Mutations in a nanobody modelled against a glyoxalase-like domain protein

The target is a glyoxalase-like domain protein from Planctomycetota.

Target sequence: MKLHHIGVPVKEKMPDMMNFEPIKCWATDPETTPGRVEYLFFEPGSPITEPVTSVPHLAYRVDNFQEAIQGKQCVVGPMEVVPGLWIGFFWEDGNLIEYHEVPKA

Starting nanobody, numbered sequentially along the chain: QVQLQESGGGLVQAGGSLRLSCAASGNIDDYYLMGWYRQAPGKEREFVAGILGEDTSYADSVKGRFTISRDNAKNTVYLQMNSLKPEDTAVYYCAAKDFDTYTSYWGQGTQVTVSS

The predicted pose of the binder on its target:
């Protein structure tokens, strides 16, 4: 698996953010930065909670979410935010790690 | 690359209806998060409606009045706006996010003006 983006929480919305309502967050486009940084603003009531709302994370795309998370305990999630879109957050070696799977074509 | 072109904006009386269209130049499929946003003069851009596959979402201020829909055969997303209010006056933008690369694309916007 390969690092997909770096998530960086911010305290207020930025002008170029898109809203992903199922998890009540706003996100920038990581292609706008050389390091693939996704800035994230989480609204009150988001199912995404601390530590994700204050700690940067490394996000990995996986082909099979259940296999990737096997034997691990989420600090946030796991959750299927829409059909086929899985996300979960973990502490691994002192880093906050996101695994996500996207809907199959 | 995806290019987005909005149409259907204009002047309408309060209580009236408009239908906005967002035509995409690239193939948009169920793995694109499509959305409508609006920006009134002197205000921040705000979310209006989104669609991912068959899943739709709406800002509280438009629930029950606006409907987002997708026609994959025409590569087009629509926003049906009913019971329009002067507060709905804004430039409306179509946006797309590719969930493979997380790349975002924005249209140029279409003006909607609702007179009292």
């Amino acid at each position: 698996m390969k690092l997909h983006h770096i998530g960086v929480p911010v305290k207020e919305k930025m002008p170029d953010m898109m809203n992903f309502e199922p998890i009540k967050c706003w996100a920038t486009d990581p292609e706008t930065t050389p390091g693939r940084v996704e800035y994230l603003f989480f609204e009150p009531g988001s199912p995404i909670t601390e530590p994700v709302t204050s700690v940067p994370h490394l996000a990995y795309r996986v082909d099979n979410f259940q296999e990737a998370i096997q034997g691990k305990q989420c600090v946030v999630g796991p959750m299927e935010v829409v059909p086929g879109l899985w996300i979960g957050f973990f502490w691994e070696d002192g880093n906050l790690i996101e695994y996500h799977e996207v809907p199959k074509a | 690359q995806v290019q987005l072109q909005e149409s259907g904006g204009g002047l309408v009386q309060a209580g009236g209806s408009l239908r906005l269209s967002c035509a995409a130049s690239g193939n948009i499929d169920d793995y694109y998060l499509m959305g409508w946003y609006r920006q009134a003069p002197g205000k921040e851009r705000e979310f209006v409606a989104g669609i991912l596959g068959e899943d739709t979402s709406y800002a509280d201020s438009v629930k029950g009045r606006f409907t987002i829909s997708r026609d994959n055969a025409k590569n087009t997303v629509y926003l049906q706006m009913n019971s329009l209010k002067p507060e709905d006056t804004a430039v409306y933008y179509c946006a797309a996010k590719d969930f493979d690369t997380y790349t975002s694309y924005w249209g140029q916007g279409t003006q909607v003006t609702v007179s009292s």

All structures are computed, and every effect on binding is a prediction from a modelled interface rather than a measurement.

Versus the running best, initially the starting nanobody, Leu33Met+Leu52Phe+Ser57Thr is predicted to bind worse. Met33 in CDR1 and Thr57 in CDR2 keep their predecessors' contacts with target Phe20 and Glu21, respectively. Phe52, also in CDR2, adds target Pro103 to Val82, while binder Tyr31 loses its hydrogen bond to the target's Lys104 backbone. These small changes do not clearly explain the loss.

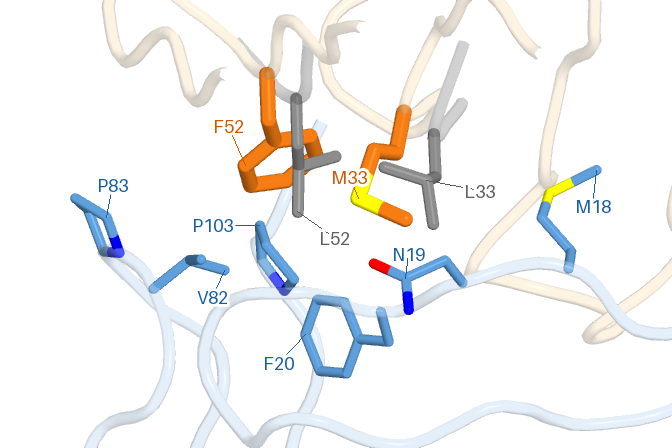
Leu52Phe and Leu33Met near target Phe20, Val82 and Pro103, with old side chains gray, new ones orange and target residues blue. These views use one predicted model apiece and draw its polar contacts as dashes; the text counts only contacts that most of the models share.

The Leu52Ser+Lys97His variant is predicted to bind far more weakly than the running best. Leu52 lay against target Val82, and Lys97 in CDR3 against target Met18. Both mutations remove flexible aliphatic bulk that may help seat the nanobody, but the variant cannot be placed reliably, so its contacts are unknown.

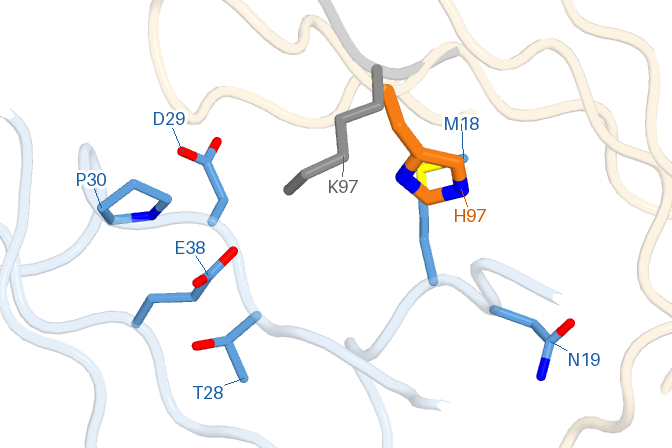
Lys97His, superimposed on the earlier pose, near target Met18, Asp29 and Glu38.

The call on Leu33Glu+Asp55Thr is a large predicted gain in affinity. Glu33 still rests on target Phe20. In CDR2, Asp55 only grazed target Val82, whereas Thr55 packs against it, plausibly because an uncharged, methyl-bearing side chain better suits a nonpolar neighbour. Framework Glu44 gains a salt bridge with target Lys13, although binder Tyr31 again loses its bond to target Lys104. Neither mutation can be credited alone, and both are carried forward in the new running best.

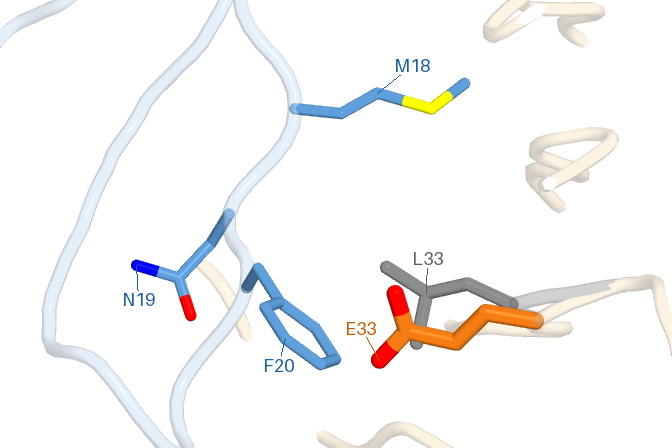
Leu33Glu beside target Met18, Asn19 and Phe20.

With Ala95Asn+Phe99Tyr, both in CDR3, predicted affinity falls sharply. Ala95 sat against target Met18, a contact the larger, polar Asn95 does not hold. Tyr99 retains target Phe20 and Leu85 and adds Met18 and Val82, but loses the backbone hydrogen bond that Phe99 made to target Arg61. The pose shifts and framework Tyr37 leaves target Met18, suggesting that the added packing comes at the expense of the original fit.

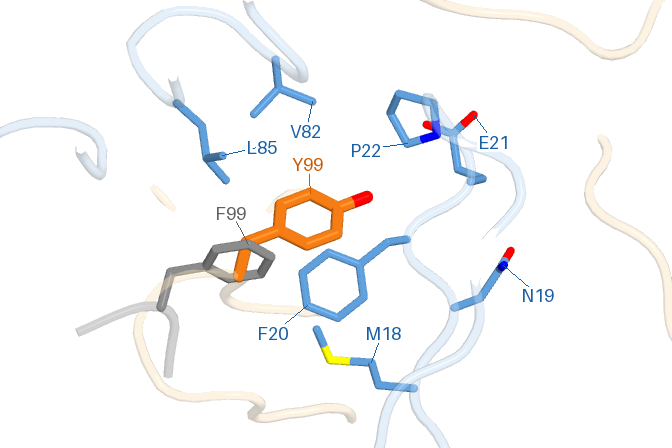
Phe99Tyr among target Met18, Phe20, Val82 and Leu85.

Compared with the running best, Tyr31Ala+Leu52Trp+Ser57Gln is expected to bind worse. Ala31 in CDR1 gives up the tyrosine's contact with target Ala105. Trp52 trades target Phe20, the leucine's partner in the running best, for Val82, Leu85 and Pro103, while Gln57 adds target Pro22 to Glu21. As with Phe52, a wider aromatic footprint accompanies no net benefit.

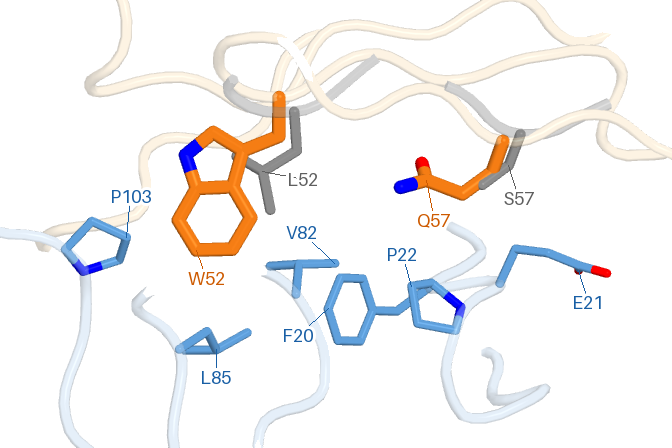
Leu52Trp and Ser57Gln near target Phe20, Glu21, Pro22, Val82, Leu85 and Pro103.

The CDR3 variant Tyr102Glu+Tyr105Lys gives much weaker predicted binding than the running best. Tyr102 fitted among target His4, His5, Pro30 and Glu38. Glu102 keeps only His4 and Pro30 and brings a negative charge close to Glu38, so lost ring packing and repulsion are likely causes. Binder position 105 merely brushes target Met18 before and after.

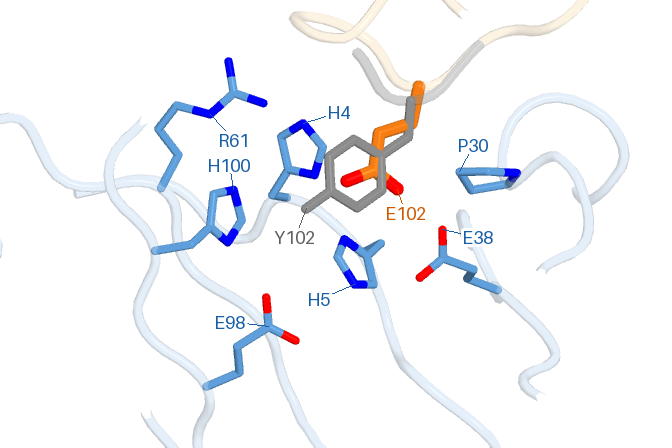
Tyr102Glu among target His4, His5, Pro30 and Glu38.

Thr101Val+Ser104Tyr, also in CDR3, registers as a large predicted loss of affinity. Thr101 made a backbone hydrogen bond to target Arg36, while Ser104 lay against target Met18 and Asp29 and bonded to the latter through its backbone. A tyrosine may crowd that space, but no dependable pose emerges to test the idea.

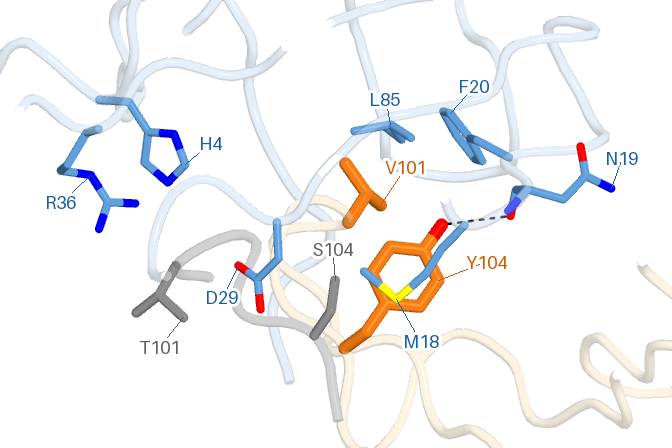
Ser104Tyr and Thr101Val near target Met18, Asp29 and Arg36.

With Ala95Glu+Phe99Trp, computed affinity drops steeply. Like Asn95, Glu95 loses target Met18, consistent with a site that prefers a small, nonpolar residue. In a shifted pose, Trp99 keeps target Phe20 but exchanges Leu85 and the Arg61 bond for Pro22, Ile23 and Val81.

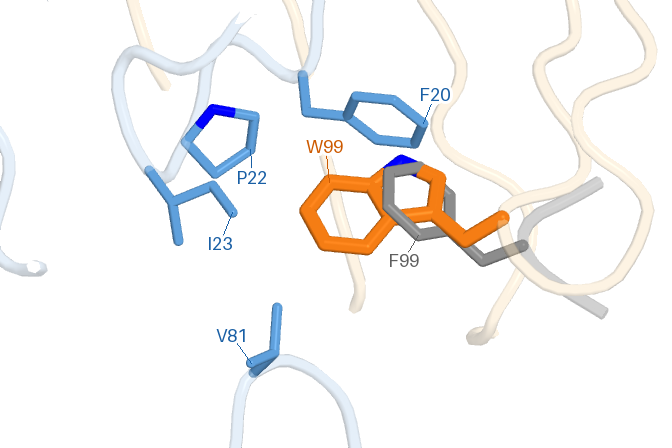
Phe99Trp near target Phe20, Pro22, Ile23 and Val81, with the old binder superimposed on the new pose.

Against the running best, Thr101Ile+Tyr102Thr is predicted to bind far worse. Ile101 meets target Asp29 and Pro30 in place of the backbone bond to Arg36. Thr102 hydrogen-bonds to target His4 but reaches none of the tyrosine's other partners. The pose moves and framework Tyr37 loses packing on target Asn19 and Trp26, suggesting that this stretch of CDR3 helps position the whole nanobody.

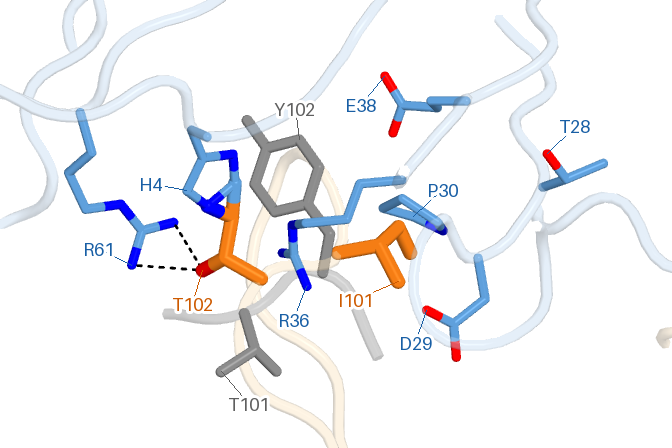
Tyr102Thr and Thr101Ile near target His4, Asp29, Pro30 and Arg36.

The Tyr31Gln+Thr101Ala variant is modelled as a much weaker binder than the running best. Gln31 loses target Ala105, and Ala101 loses the bond to target Arg36, only skimming Asp29. The pose shifts again. Because that bond uses the binder's backbone, threonine may act indirectly by shaping the loop.

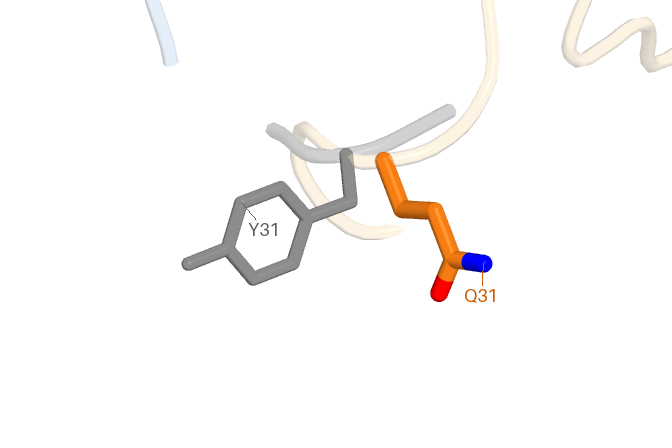
Tyr31Gln, with the old binder superimposed on the new pose and no target residue close enough to draw.

The call on Glu33Asp+Tyr105Asp is a large predicted loss. The nanobody docks differently, with Asp33 against target Val82 rather than Phe20, and Asp105 lacking even the tyrosine's slight contact with target Met18. Aspartate may be too short to lie along Phe20 as leucine, methionine and glutamate do, although the changed pose obscures the cause.

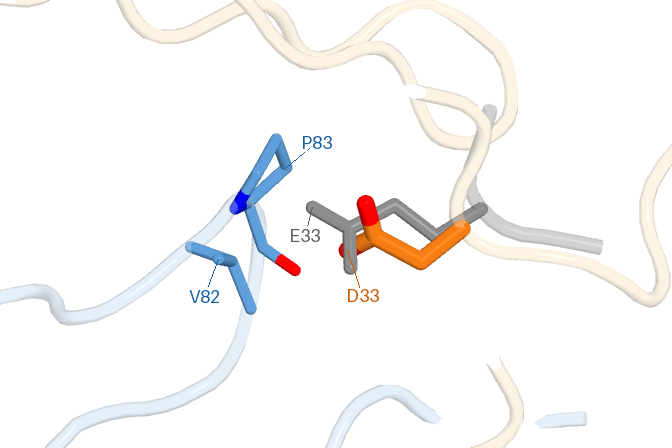
Glu33Asp near target Val82 and Pro83, with the old binder superimposed on the new pose.

With Thr55Gln+Thr103Tyr, expected affinity falls a long way. The longer, more polar Gln55 loses target Val82. In CDR3, Thr103 lightly touched target Asp29 and Glu31, whereas Tyr103 grazes target Met18 in a different pose. Either larger side chain could disturb the docking.

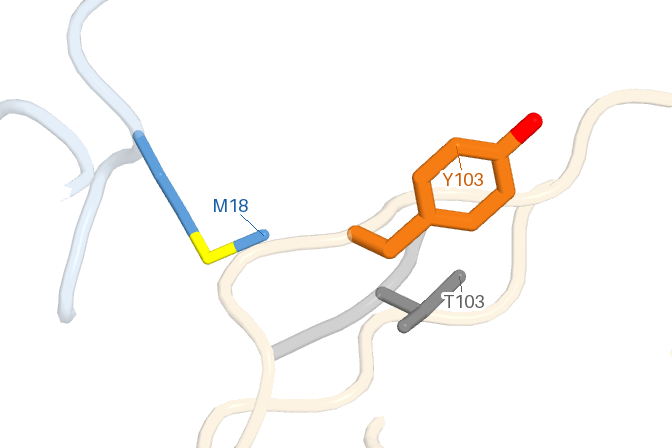
Thr103Tyr near target Met18, with the old binder superimposed on the new pose.

Versus the running best, Tyr102Gln+Ser104Glu is predicted to bind much worse. Gln102 loses target His5 and Glu38, as Glu102 did, so a neutral side chain does not restore the ring's packing. Glu104 keeps the serine's contacts and adds a hydrogen bond to the target's Asp29 backbone, but also places its charge near that acidic side chain, probably at a cost.

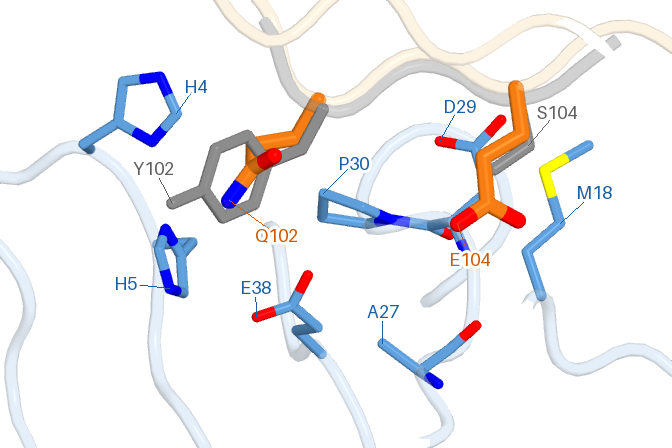
Tyr102Gln and Ser104Glu near target His4, His5, Met18, Asp29 and Glu38.

The Tyr31Arg+Asp100Ala variant binds far more weakly than the running best in the prediction. Arg31 loses target Ala105. In CDR3, Asp100 formed a salt bridge with target Arg61 and backbone hydrogen bonds to it and to target His4. Ala100 keeps only the backbone bond to Arg61, and framework Glu44 loses its salt bridge with target Lys13. Removing the acid opposite the arginine is a plausible cause.

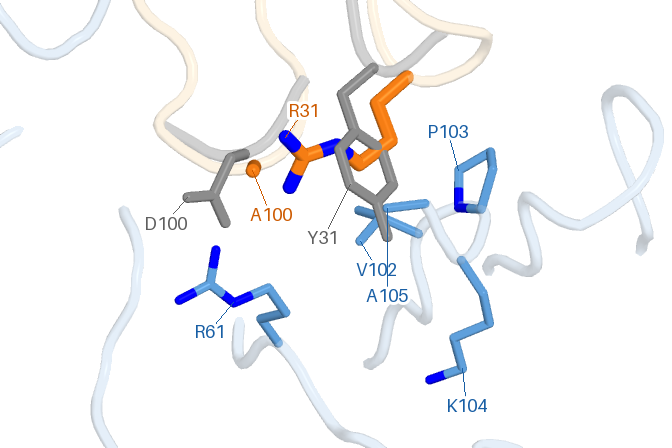
Asp100Ala and Tyr31Arg near target Arg61, Lys104 and Ala105.

Glu33Phe+Tyr102Asp registers as a steep predicted loss of affinity. The variant has no reliable placement, so the former contacts of Glu33 with target Phe20, and of Tyr102 around target His4, cannot be followed. Aspartate at 102 would again replace the ring with an acid near target Glu38.

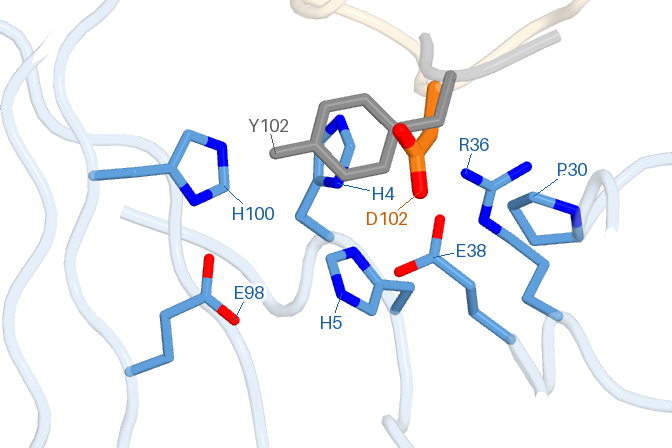
Tyr102Asp near target His4, His5, Pro30 and Glu38.

With Glu33Phe+Phe99Trp+Thr103Lys, predicted affinity declines sharply. Phe33 adds target Met18 to Phe20. Trp99 keeps the phenylalanine's contacts and gains target Val102, and Lys103 rests on target Glu31. Binder Ser104 loses target Met18, but the otherwise richer contacts do not explain so large a decline.

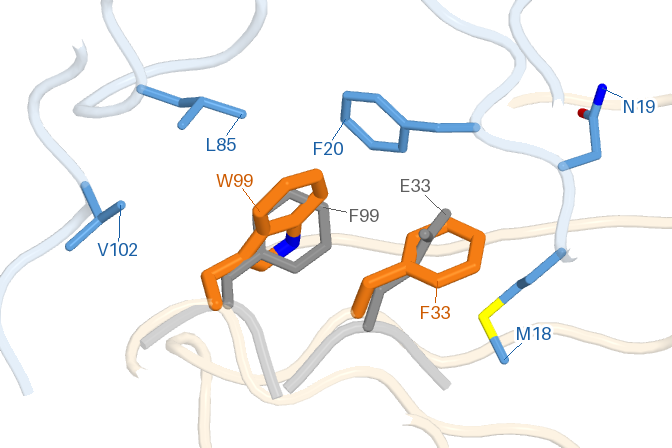
Phe99Trp and Glu33Phe near target Met18, Phe20, Leu85 and Val102.

Relative to the running best, Ala95Val+Ser104Asn is expected to bind far worse. Both mutations enlarge small residues that lay against target Met18. Valine is nonpolar, so size may matter here as well as polarity, although the variant yields no trustworthy pose to confirm crowding.

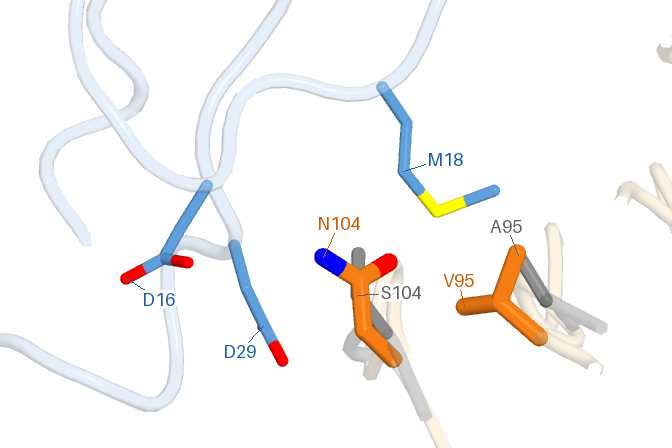
Ser104Asn and Ala95Val near target Asp16, Met18 and Asp29.

The Tyr31Ser+Asp100Glu+Thr103Ala variant is predicted to bind more tightly than the running best. Ser31 gives up target Ala105, suggesting that this contact is dispensable. Glu100 preserves the salt bridge with target Arg61 and the backbone bonds to it and to target His4, while Ala103 remains only lightly in touch with target Asp29 and Glu31. The longer acid may meet the arginine more comfortably, but the contacts neither explain the gain nor single out a mutation. All three are retained.

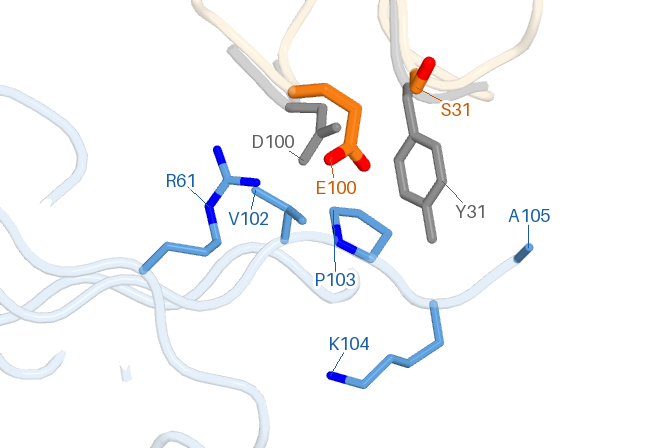
Asp100Glu and Tyr31Ser near target Arg61, Lys104 and Ala105.

The best design overall carries Tyr31Ser+Leu33Glu+Asp55Thr+Asp100Glu+Thr103Ala. Its interface is modelled with confidence, and it is predicted to bind far better than the starting nanobody.

Final sequence: QVQLQESGGGLVQAGGSLRLSCAASGNIDDSYEMGWYRQAPGKEREFVAGILGETTSYADSVKGRFTISRDNAKNTVYLQMNSLKPEDTAVYYCAAKDFETYASYWGQGTQVTVSS

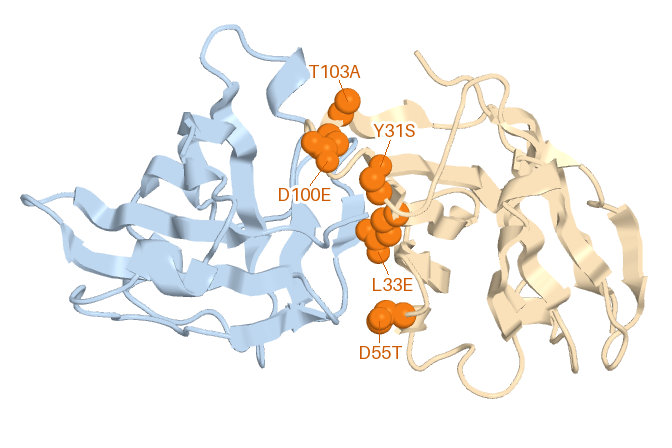
The whole final complex, with the target pale blue, the binder pale orange and side chains that differ from the start as orange spheres.

The predictions favor a binder anchored by CDR3, although every position's preference is inferred from combined mutations. They favor Phe99 against target Phe20, an acid at 100 opposite target Arg61, Thr101 bonding through its backbone to target Arg36, and Tyr102 among target His4, His5, Pro30 and Glu38. Small Ala95 and Ser104 suit the space beside target Met18, and Lys97 pairs with target Glu38 in the final model.

Outside CDR3, the favored design sets Glu33 and Leu52 against target Phe20 and Thr55 against target Val82. Its unmutated framework residues Tyr37, Phe47 and Trp106 together cover target Met18, Asn19 and Trp26, while Glu44 pairs with target Lys13. Binder positions 31 and 103 tolerate small side chains. The predictions disfavor larger residues at binder positions 95, 99 and 104, aromatics at 52, loss of the acid at 100 or the ring at 102, and acids at 102 or 104 facing the target's Glu38 and Asp29.